Side-chain swaps in a minibinder directed at Q9ZU90

A phenylalanine on a helix of the target, the protein with UniProt accession Q9ZU90, is the most distinctive residue of the site: the starting design, a 100-residue helical minibinder, gathers leucine and aromatic side chains around it. None of these binders has been made or assayed, and all structures and binding effects are predictions.

Target sequence: MKTELEEEEEEEWRSVHEVLLIVLPYLHSLFELLSMIRVSRSLRDAIRDETALWTKLVIEPPLSSRLTDDILSEFSSKSAGKLKTLILRQCLMVTNKGLRRVVDANPLITKIIVPGCSGLTPEGIMECVESLSKNNHKLETLHINGVNGFTKQHLSALYTYLSSEGTIDLEVCPKCDEVRMIPSCSRESCNQKQRKCRGCWLCIPRCAECAVCLVGSDTESQEAACGNDDVLCLECWLVLPKCRFCNKPYCTNHSSRRHEIAITDAASRPSFECEACYYRAGTNPYEVDYQI

Starting binder sequence: TDQERINDYMQEANELQDEGNYELAVLMFFLAMFISREHNDKTMVAQIYNRLATLFSQMGNHELAIWWYRFALDVATELGDQETIQDVRDELERIKSQHE

Folding the sequences together gives this model.
């Protein structure tokens, strides 16, 4: 057991800057950075001055819904042209111009991961990738699922700009011949027999949580709370938290749709209602008589 | 061990928070959080999110406090941890009543 004096001496030897350097390798989400910036001027200034911290820029919900092209440029400028990894999840307000500005300012980018950024187009993506290739630079990762309108010609051209081990998260679906994301299936029966249920989400029914296929007479699907006829395999259904009223779970990606009862009615409500049960009958969800 | 490191960081963070040294407290909570995430210790992750929310509430940053409470609530709901869910709800209601 350390003495009180030894504990105070250890505390005196630690500085905010020394501990921050230990934390830095683990920081990558914008929300974590913003939280630390709001603690003190000292942390804000230390983070602002640490350009190596900004080689990876990750923006995801909830902040992604507020990200404009100008804000994106502001945060990316902190890398001082050294950005290597750009991850934008569901950043609906980012346009081709905003992405191009970041790419032009950061010629070292090797990973562009922009799932659900529906303000981007195949042409905008092509322009960014072409710009990066001009410096004998090879892109390693391009994740663009959720950008509409990719064709086989786009996909073929994109691969000419990637490194030999580079990956794109879209491919030609063998069932519908469209360029789509094709999930892996982890079912042992699909892997062991070299049979893969290869097909996009539109062609192959799959668990919304783990992406295993739900084809065949011996597979059961369970209804999810996520809507749009999303289903789950039994294994995922069993472990996911359920809505108190309908006993349906959200998949992990849709868990933010749970109604947070502590914000609206902390005194008496159970922990979790799905959106459908909350708004059932188009009336006050706390009134049972409205459920007729 | 990593569990001993988590416990040490949490104890130090709590003491620093009680002393009003929020700079070091946040950093210690973050260190514990990253180790806990690596080990998939969701129970500890929810506790750390709750502690971070309390810290930001003590600093008067209610917007960040609410977001960290929401993260704690998400993890606690996934775990089925009704005690943590109720604790987080009580804190969110307290914050809202202090503003209106």
């Amino acid at each position: 057991m350390k003495t009180e004096l030894e504990e105070e001496e250890e505390e005196e030897w630690r500085s905010v800057h020394e501990v921050l350097l230990i934390v830095l390798p683990y920081l990558h989400s914008l929300f974590e950075l913003l939280s630390m910036i709001r603690v003190s001027r000292s942390l804000r200034d230390a983070i602002r001055d640490e350009t190596a911290l900004w080689t990876k820029l990750v923006i995801e919900p909830p902040l992604s819904s507020r990200l404009t092209d100008d804000i994106l440029s502001e945060f990316s400028s902190k890398s001082a042209g050294k950005l290597k990894t750009l991850i934008l999840r569901q950043c609906l307000m980012v346009t081709n111009k905003g992405l191009r500005r970041v790419v032009d300012a950061n010629p070292l980018i090797t990973k562009i991961i922009v799932p659900g950024c529906s303000g981007l187009t195949p042409e905008g993506i092509m322009e960014c990738v072409e710009s990066l290739s001009k410096n004998n630079h090879k892109l390693e990762t391009l994740h663009i699922n959720g950008v509409n309108g990719f064709t086989k010609q786009h996909l073929s051209a994109l691969y000419t700009y990637l490194s030999s081990e580079g990956t794109i998260d879209l491919e030609v679906c063998p069932k519908c011949d469209e360029v789509r994301m094709i999930p892996s299936c982890s079912r042992e029966s699909c892997n062991q027999k070299q049979r893969k249920c290869r097909g996009c989400w539109l062609c192959i029914p799959r668990c919304a949580e783990c992406a295993v296929c739900l084809v065949g007479s011996d597979t059961e699907s369970q209804e999810a709370a996520c809507g749009n006829d999303d289903v789950l395999c039994l294994e995922c259904w069993l472990v996911l938290p359920k809505c108190r009223f309908c006993n349906k779970p959200y998949c992990t990606n849709h868990s933010s749709r749970r109604h947070e009862i502590a914000i609206t009615d902390a005194a008496s409500r159970p922990s979790f209602e799905c959106e459908a049960c909350y708004y059932r009958a188009g009336t006050n969800p706390y009134e049972v008589d409205y459920q007729i | 061990t990593d569990q001993e490191r988590i416990n040490d960081y949490m104890q130090e963070a709590n003491e620093l928070q009680d002393e009003g040294n929020y700079e070091l407290a946040v950093l210690m909570f973050f260190l514990a959080m990253f180790i806990s995430r690596e080990h998939n210790d969701k129970t500890m992750v929810a506790q750390i999110y709750n502690r971070l929310a309390t810290l930001f509430s003590q600093m008067g940053n209610h917007e960040l406090a609410i977001w960290w409470y929401r993260f704690a609530l998400d993890v606690a709901t996934e775990l089925g941890d009704q005690e943590t869910i109720q604790d987080v709800r009580d804190e969110l209601e307290r914050i809202k009543s202090q503003h209106e």

That phenylalanine, target F31, meets L64, W67, W68 and F71 of binder helix 4. Binder helix 2 lays L24, L27, M28 and L31 along a nonpolar stretch that includes target V16, V19 and V23, while binder R37 forms a salt bridge with target E32. Each round applies swaps to the running best, initially this design.

Round 1 tries V26L+M33I in helix 2, and the result is a poorer predicted binder. Binder V26 rests against target V39, and the longer leucine also reaches target M36, as binder L27 now does. Binder M33 grazes target E32, whereas isoleucine keeps no regular contact. The added packing does not explain the decline, and both swaps are dropped.

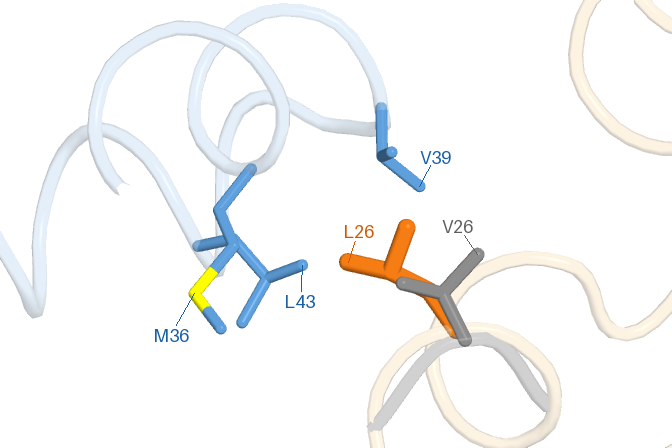
V26L beside target M36, V39 and L43, with the old side chain gray, the new one orange and target residues blue. In every panel, a dashed line is a polar contact in that particular model; a bond that most other predictions lack is treated as absent in the text.

Round 2 makes M33I alone, with a slightly negative predicted effect. The glancing contact with target E32 disappears, and binder E23 no longer leans on target V16. Isoleucine branches close to the backbone and generally suits a helix less well than methionine, which may contribute. The milder decline suggests that V26L adds a cost of its own in round 1. The starting design remains the running best.

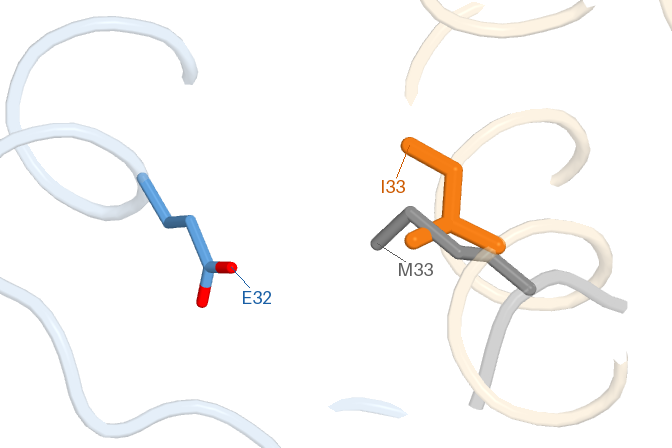
M33I shown with target E32.

In round 3, M33I+L79Y leaves predicted binding about unchanged. Binder I33 again sits apart from the target, and position 79 in helix 4 makes no lasting contact as leucine or tyrosine. The contacts do not show why the small cost of M33I is absent here. Neither swap is kept.

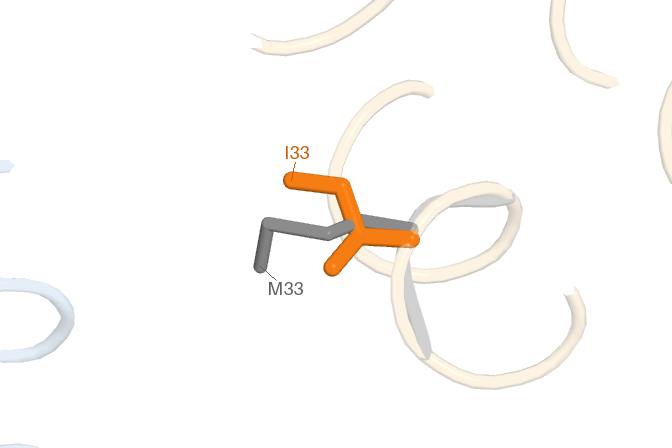
M33I with the old binder laid onto the new pose and no target residue near enough to draw.

Round 4 introduces M33L+M59L+N61E+R70E+K96E and yields a slightly better predicted binder. Binder N61, in a loop, only brushes target R38, but glutamate lies against it and forms a salt bridge. In helix 4, binder R70 has no regular partner, while E70 pairs with target R66. Binder L59 preserves methionine's contact with target V39, and L33 and E96 stay off the interface.

The pose also shifts: binder W67 gains target L63 and R66, while binder E23, F30 and T77 lose packing against target L43, L27 and R258, respectively. Matching acidic side chains to the target's arginines plausibly helps, although no swap is isolated. All five enter the running best.

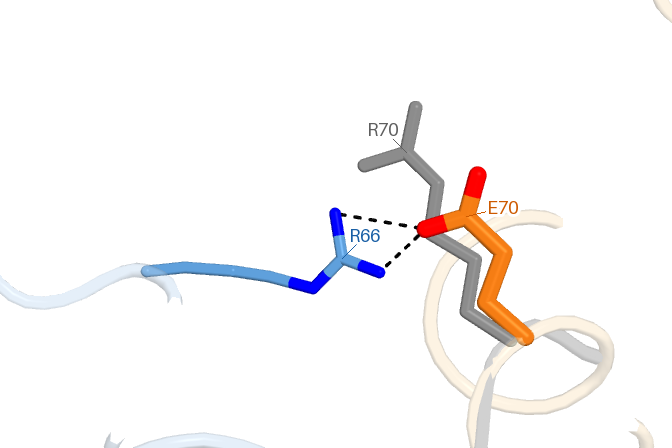
R70E and target R66, with the old binder superposed on the new pose.

Round 5 reverses a charge in helix 1 with R5E, and the predicted effect is roughly neutral. Neither side chain holds a target contact. As the pose moves, binder L24 gains target E12 and S15, but binder M28 loses target V19, binder W67 loses target L63, and binder E19 approaches the like-charged target E8. These and other shifts may offset one another. The running best retains R5.

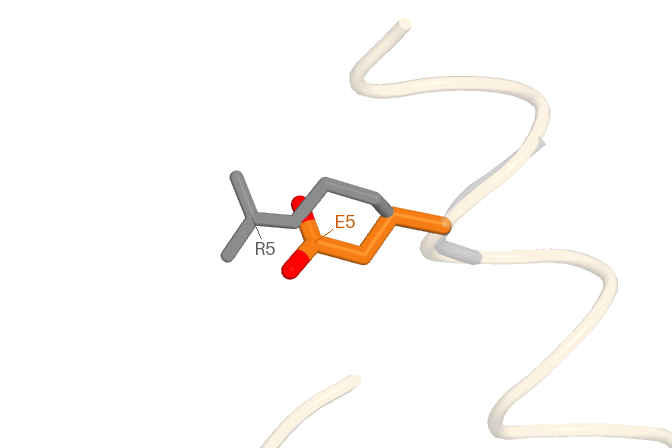
R5E with the old binder overlaid on the new pose and no target residue within drawing range.

Round 6, W67Y+G80D, gives a better predicted binder. Binder W67 lies against target F31, L63 and R66; tyrosine keeps F31, meets P62 and hydrogen-bonds to R66. Binder E63 also gains a salt bridge with that arginine. Loop position 80 has no persistent contact before or after.

A ring tipped with a hydroxyl seems well suited to a spot where nonpolar surface borders a charged group. The contacts therefore point toward W67Y, but a contribution from G80D cannot be excluded. Both are carried forward.

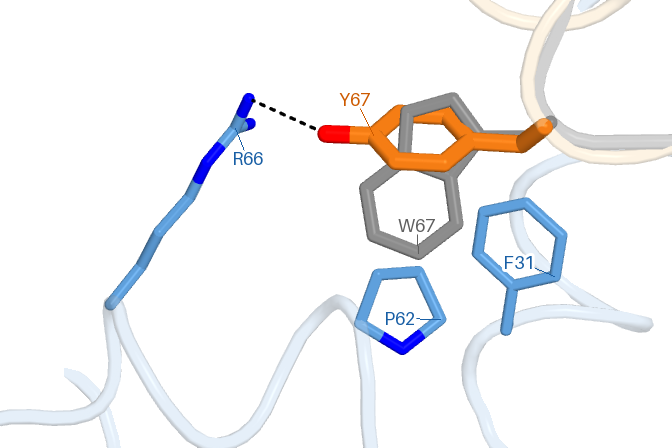
W67Y among target F31, P62 and R66, with the old binder laid onto the new pose.

With L16Q+L64F+D80G in round 7, the design is neither a better nor a poorer predicted binder. Binder L64 touches target F31, S35 and R38, and the larger phenylalanine adds L34. Binder G80 skims target S268 and P270, while binder position 16 remains unengaged. Elsewhere, binder R5 meets target L5 and E6 and forms a salt bridge with E9. The broader contact brings no evident advantage, and the running best stands.

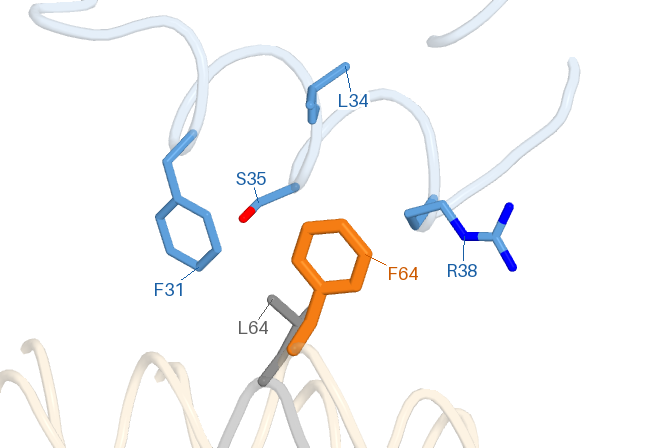
L64F with target F31, L34, S35 and R38.

Round 8 combines L64F+D80G+D81S, for an essentially neutral predicted effect. Binder F64 again reaches target L34, and loop positions 80 and 81 lack regular contacts in both versions. Binder E23 gives up target V16 and S40, moving its hydrogen bond to S42, while binder V26 and F30 gain target M36 and V23, respectively. Gains and losses may balance, and the swaps are set aside.

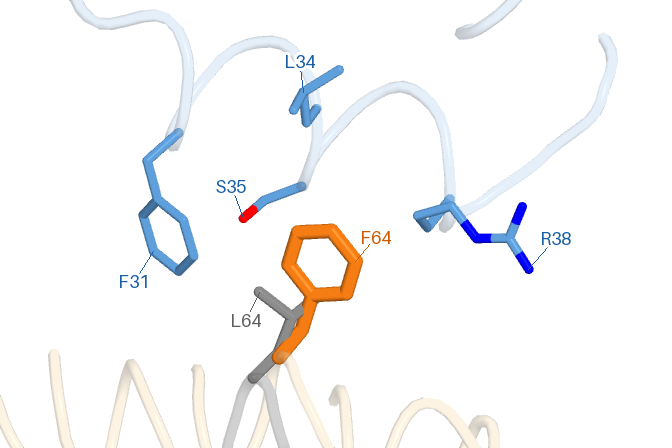
Target F31, L34, S35 and R38 around the L64F swap.

Round 9 makes the single helix 4 swap F71L, and predicted binding stays about level. Leucine touches target F31 and P62 just as phenylalanine does, suggesting that an aromatic ring is unnecessary here. Among the changes elsewhere, binder D2 gains a salt bridge with target K2, while binder E63 loses its own with target R66. The running best is unchanged.

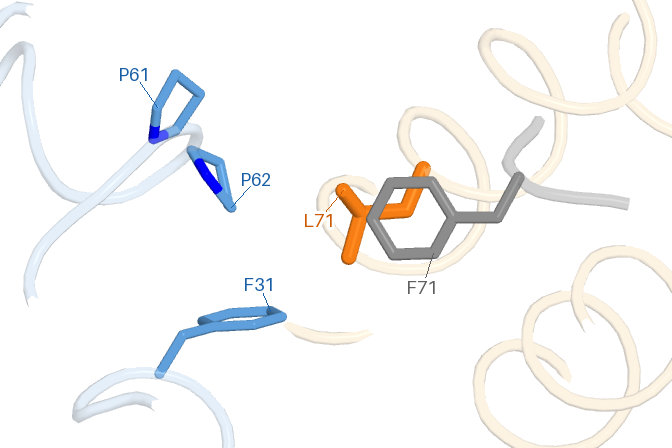
F71L next to target F31, P61 and P62.

Round 10 applies Y22S+R37Y+F56N, producing a far poorer predicted binder. In the running best, binder Y22 grazes target V39, binder R37 pairs with target E32, and binder F56 in helix 3 covers target S35 and V39. The variant cannot be placed reliably on the target, so its contacts cannot be interpreted. Removing a salt bridge together with the aromatic cover near target V39 is a plausible cause, but the blame cannot be divided among the swaps. All are discarded.

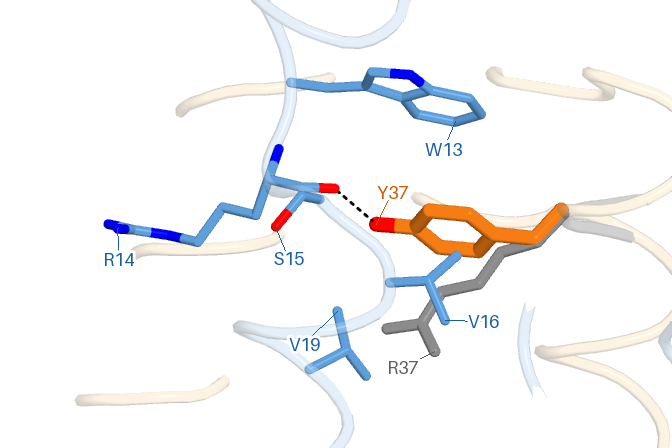
R37Y with the old binder superposed on the new pose and target W13, R14, S15, V16 and V19 drawn.

Round 11 pairs L64F+F71L, and the predicted effect is slightly positive. Binder F64 adds target L34 to the contacts that leucine makes, and binder L71 keeps target F31 while letting go of P62. F71L is neutral alone, and L64F is neutral in combinations that include D80G. A larger and a smaller side chain may fit together better around target F31, or retaining binder D80 may matter. This design becomes the running best.

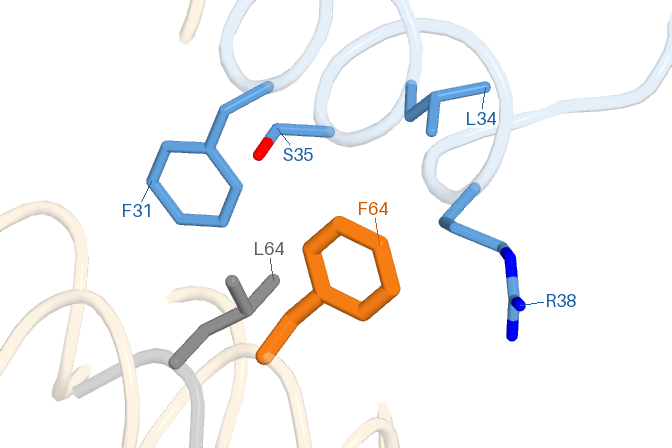
L64F shown against target F31, L34, S35 and R38.

Round 12 tries W68H+D80Y, with little net predicted effect. Binder W68 presses against target F31 and S35 and hydrogen-bonds to S35; the smaller histidine retains only F31. Binder D80, which by now touches target P241 and forms a salt bridge with R258, becomes a tyrosine lying along target S256 through H259. It also hydrogen-bonds to target E275 and, backbone to backbone, to S256. The new loop contacts may compensate for losses at position 68, but neither swap is examined alone, and neither is adopted.

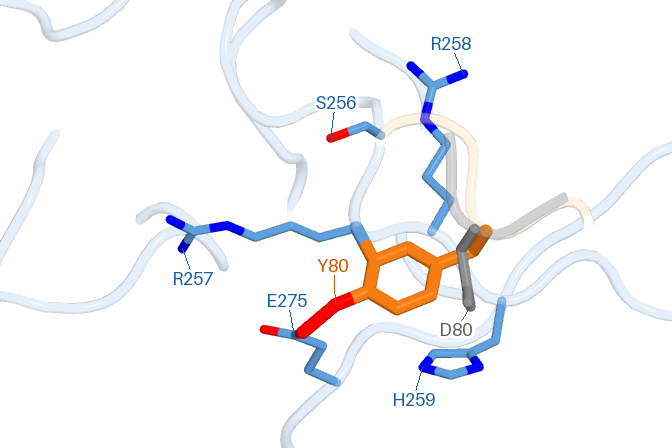
D80Y with target S256, R257, R258, H259 and E275, the old binder overlaid on the new pose.

In round 13, E70Q+D80G makes a comparable predicted binder. Binder E70 no longer holds its round 4 salt bridge, and glutamine likewise finds no partner. Glycine at binder position 80 gives up the pairing with target R258 and only skims P241 and P270. That salt bridge thus appears to contribute little, as is common for charge pairs exposed to water. The running best keeps both acidic residues.

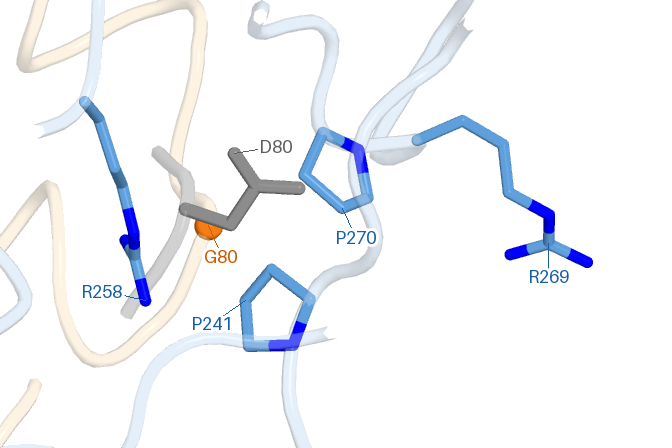
D80G near target P241, R258, R269 and P270.

Round 14 places L27Y in helix 2, and the predicted effect is about neutral. Tyrosine keeps leucine's contacts with target V19, L20, V23 and M36 and exchanges V16 for L43. Its neighbors adjust: binder V26 moves from target V39 to M36, binder L31 gains target Y26, and binder F34 loses target V23 and L27. The surface seems to accommodate the ring by redistributing contacts, and the swap is not retained.

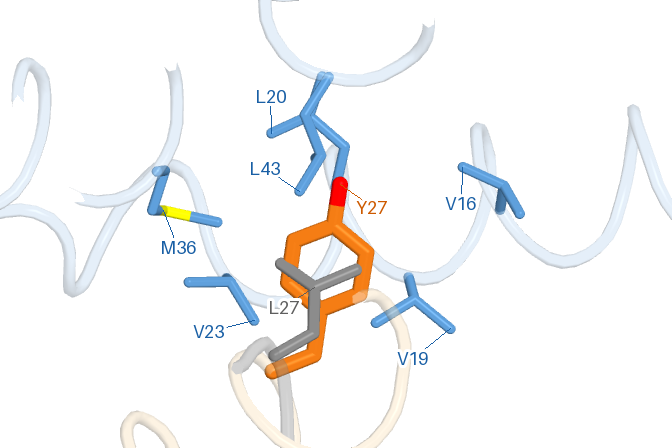
L27Y among target V16, V19, L20, V23, M36 and L43.

The best design overall is that of round 11, carrying M33L+M59L+N61E+L64F+W67Y+R70E+F71L+G80D+K96E. It is a far better predicted binder than the starting design, and its interface is modelled with confidence.

Final binder sequence: TDQERINDYMQEANELQDEGNYELAVLMFFLALFISREHNDKTMVAQIYNRLATLFSQLGEHEFAIYWYELALDVATELDDQETIQDVRDELERIESQHE

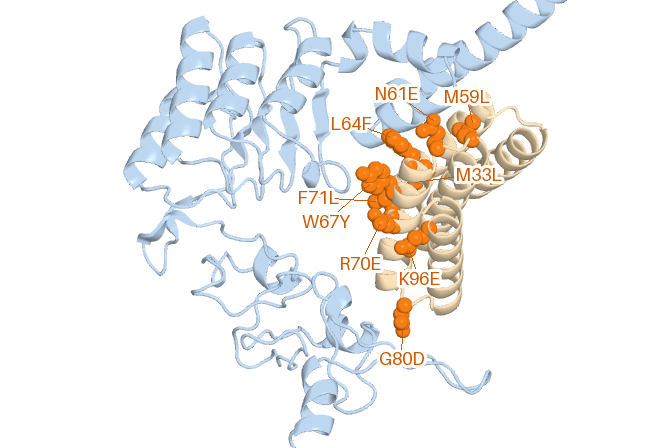
The whole final complex, with the target pale blue, the binder pale orange and side chains that differ from the start as orange spheres.

The predictions favor a binder with a nonpolar face on helix 2, where positions 24, 26, 27, 28, 30, 31 and 34 cover the target surface around V16, V19, V23, M36 and V39, supported by binder F56 and L59. Around target F31, they favor binder F64 paired with L71, a tyrosine at 67 that can also hydrogen-bond to target R66, and a ring at 68, where tryptophan reaches target S35. At the edges, the favored design matches charges: binder R37 with target E32, and binder E61 and E63 with target R38 and R66. Binder position 80 appears tolerant of varied side chains.

The predictions argue most strongly against replacing binder Y22, R37 and F56 together with serine, tyrosine and asparagine. They also disfavor V26L+M33I and, slightly, M33I alone. Extra contacts from helix 1 or added bulk at binder position 27 bring no clear predicted benefit.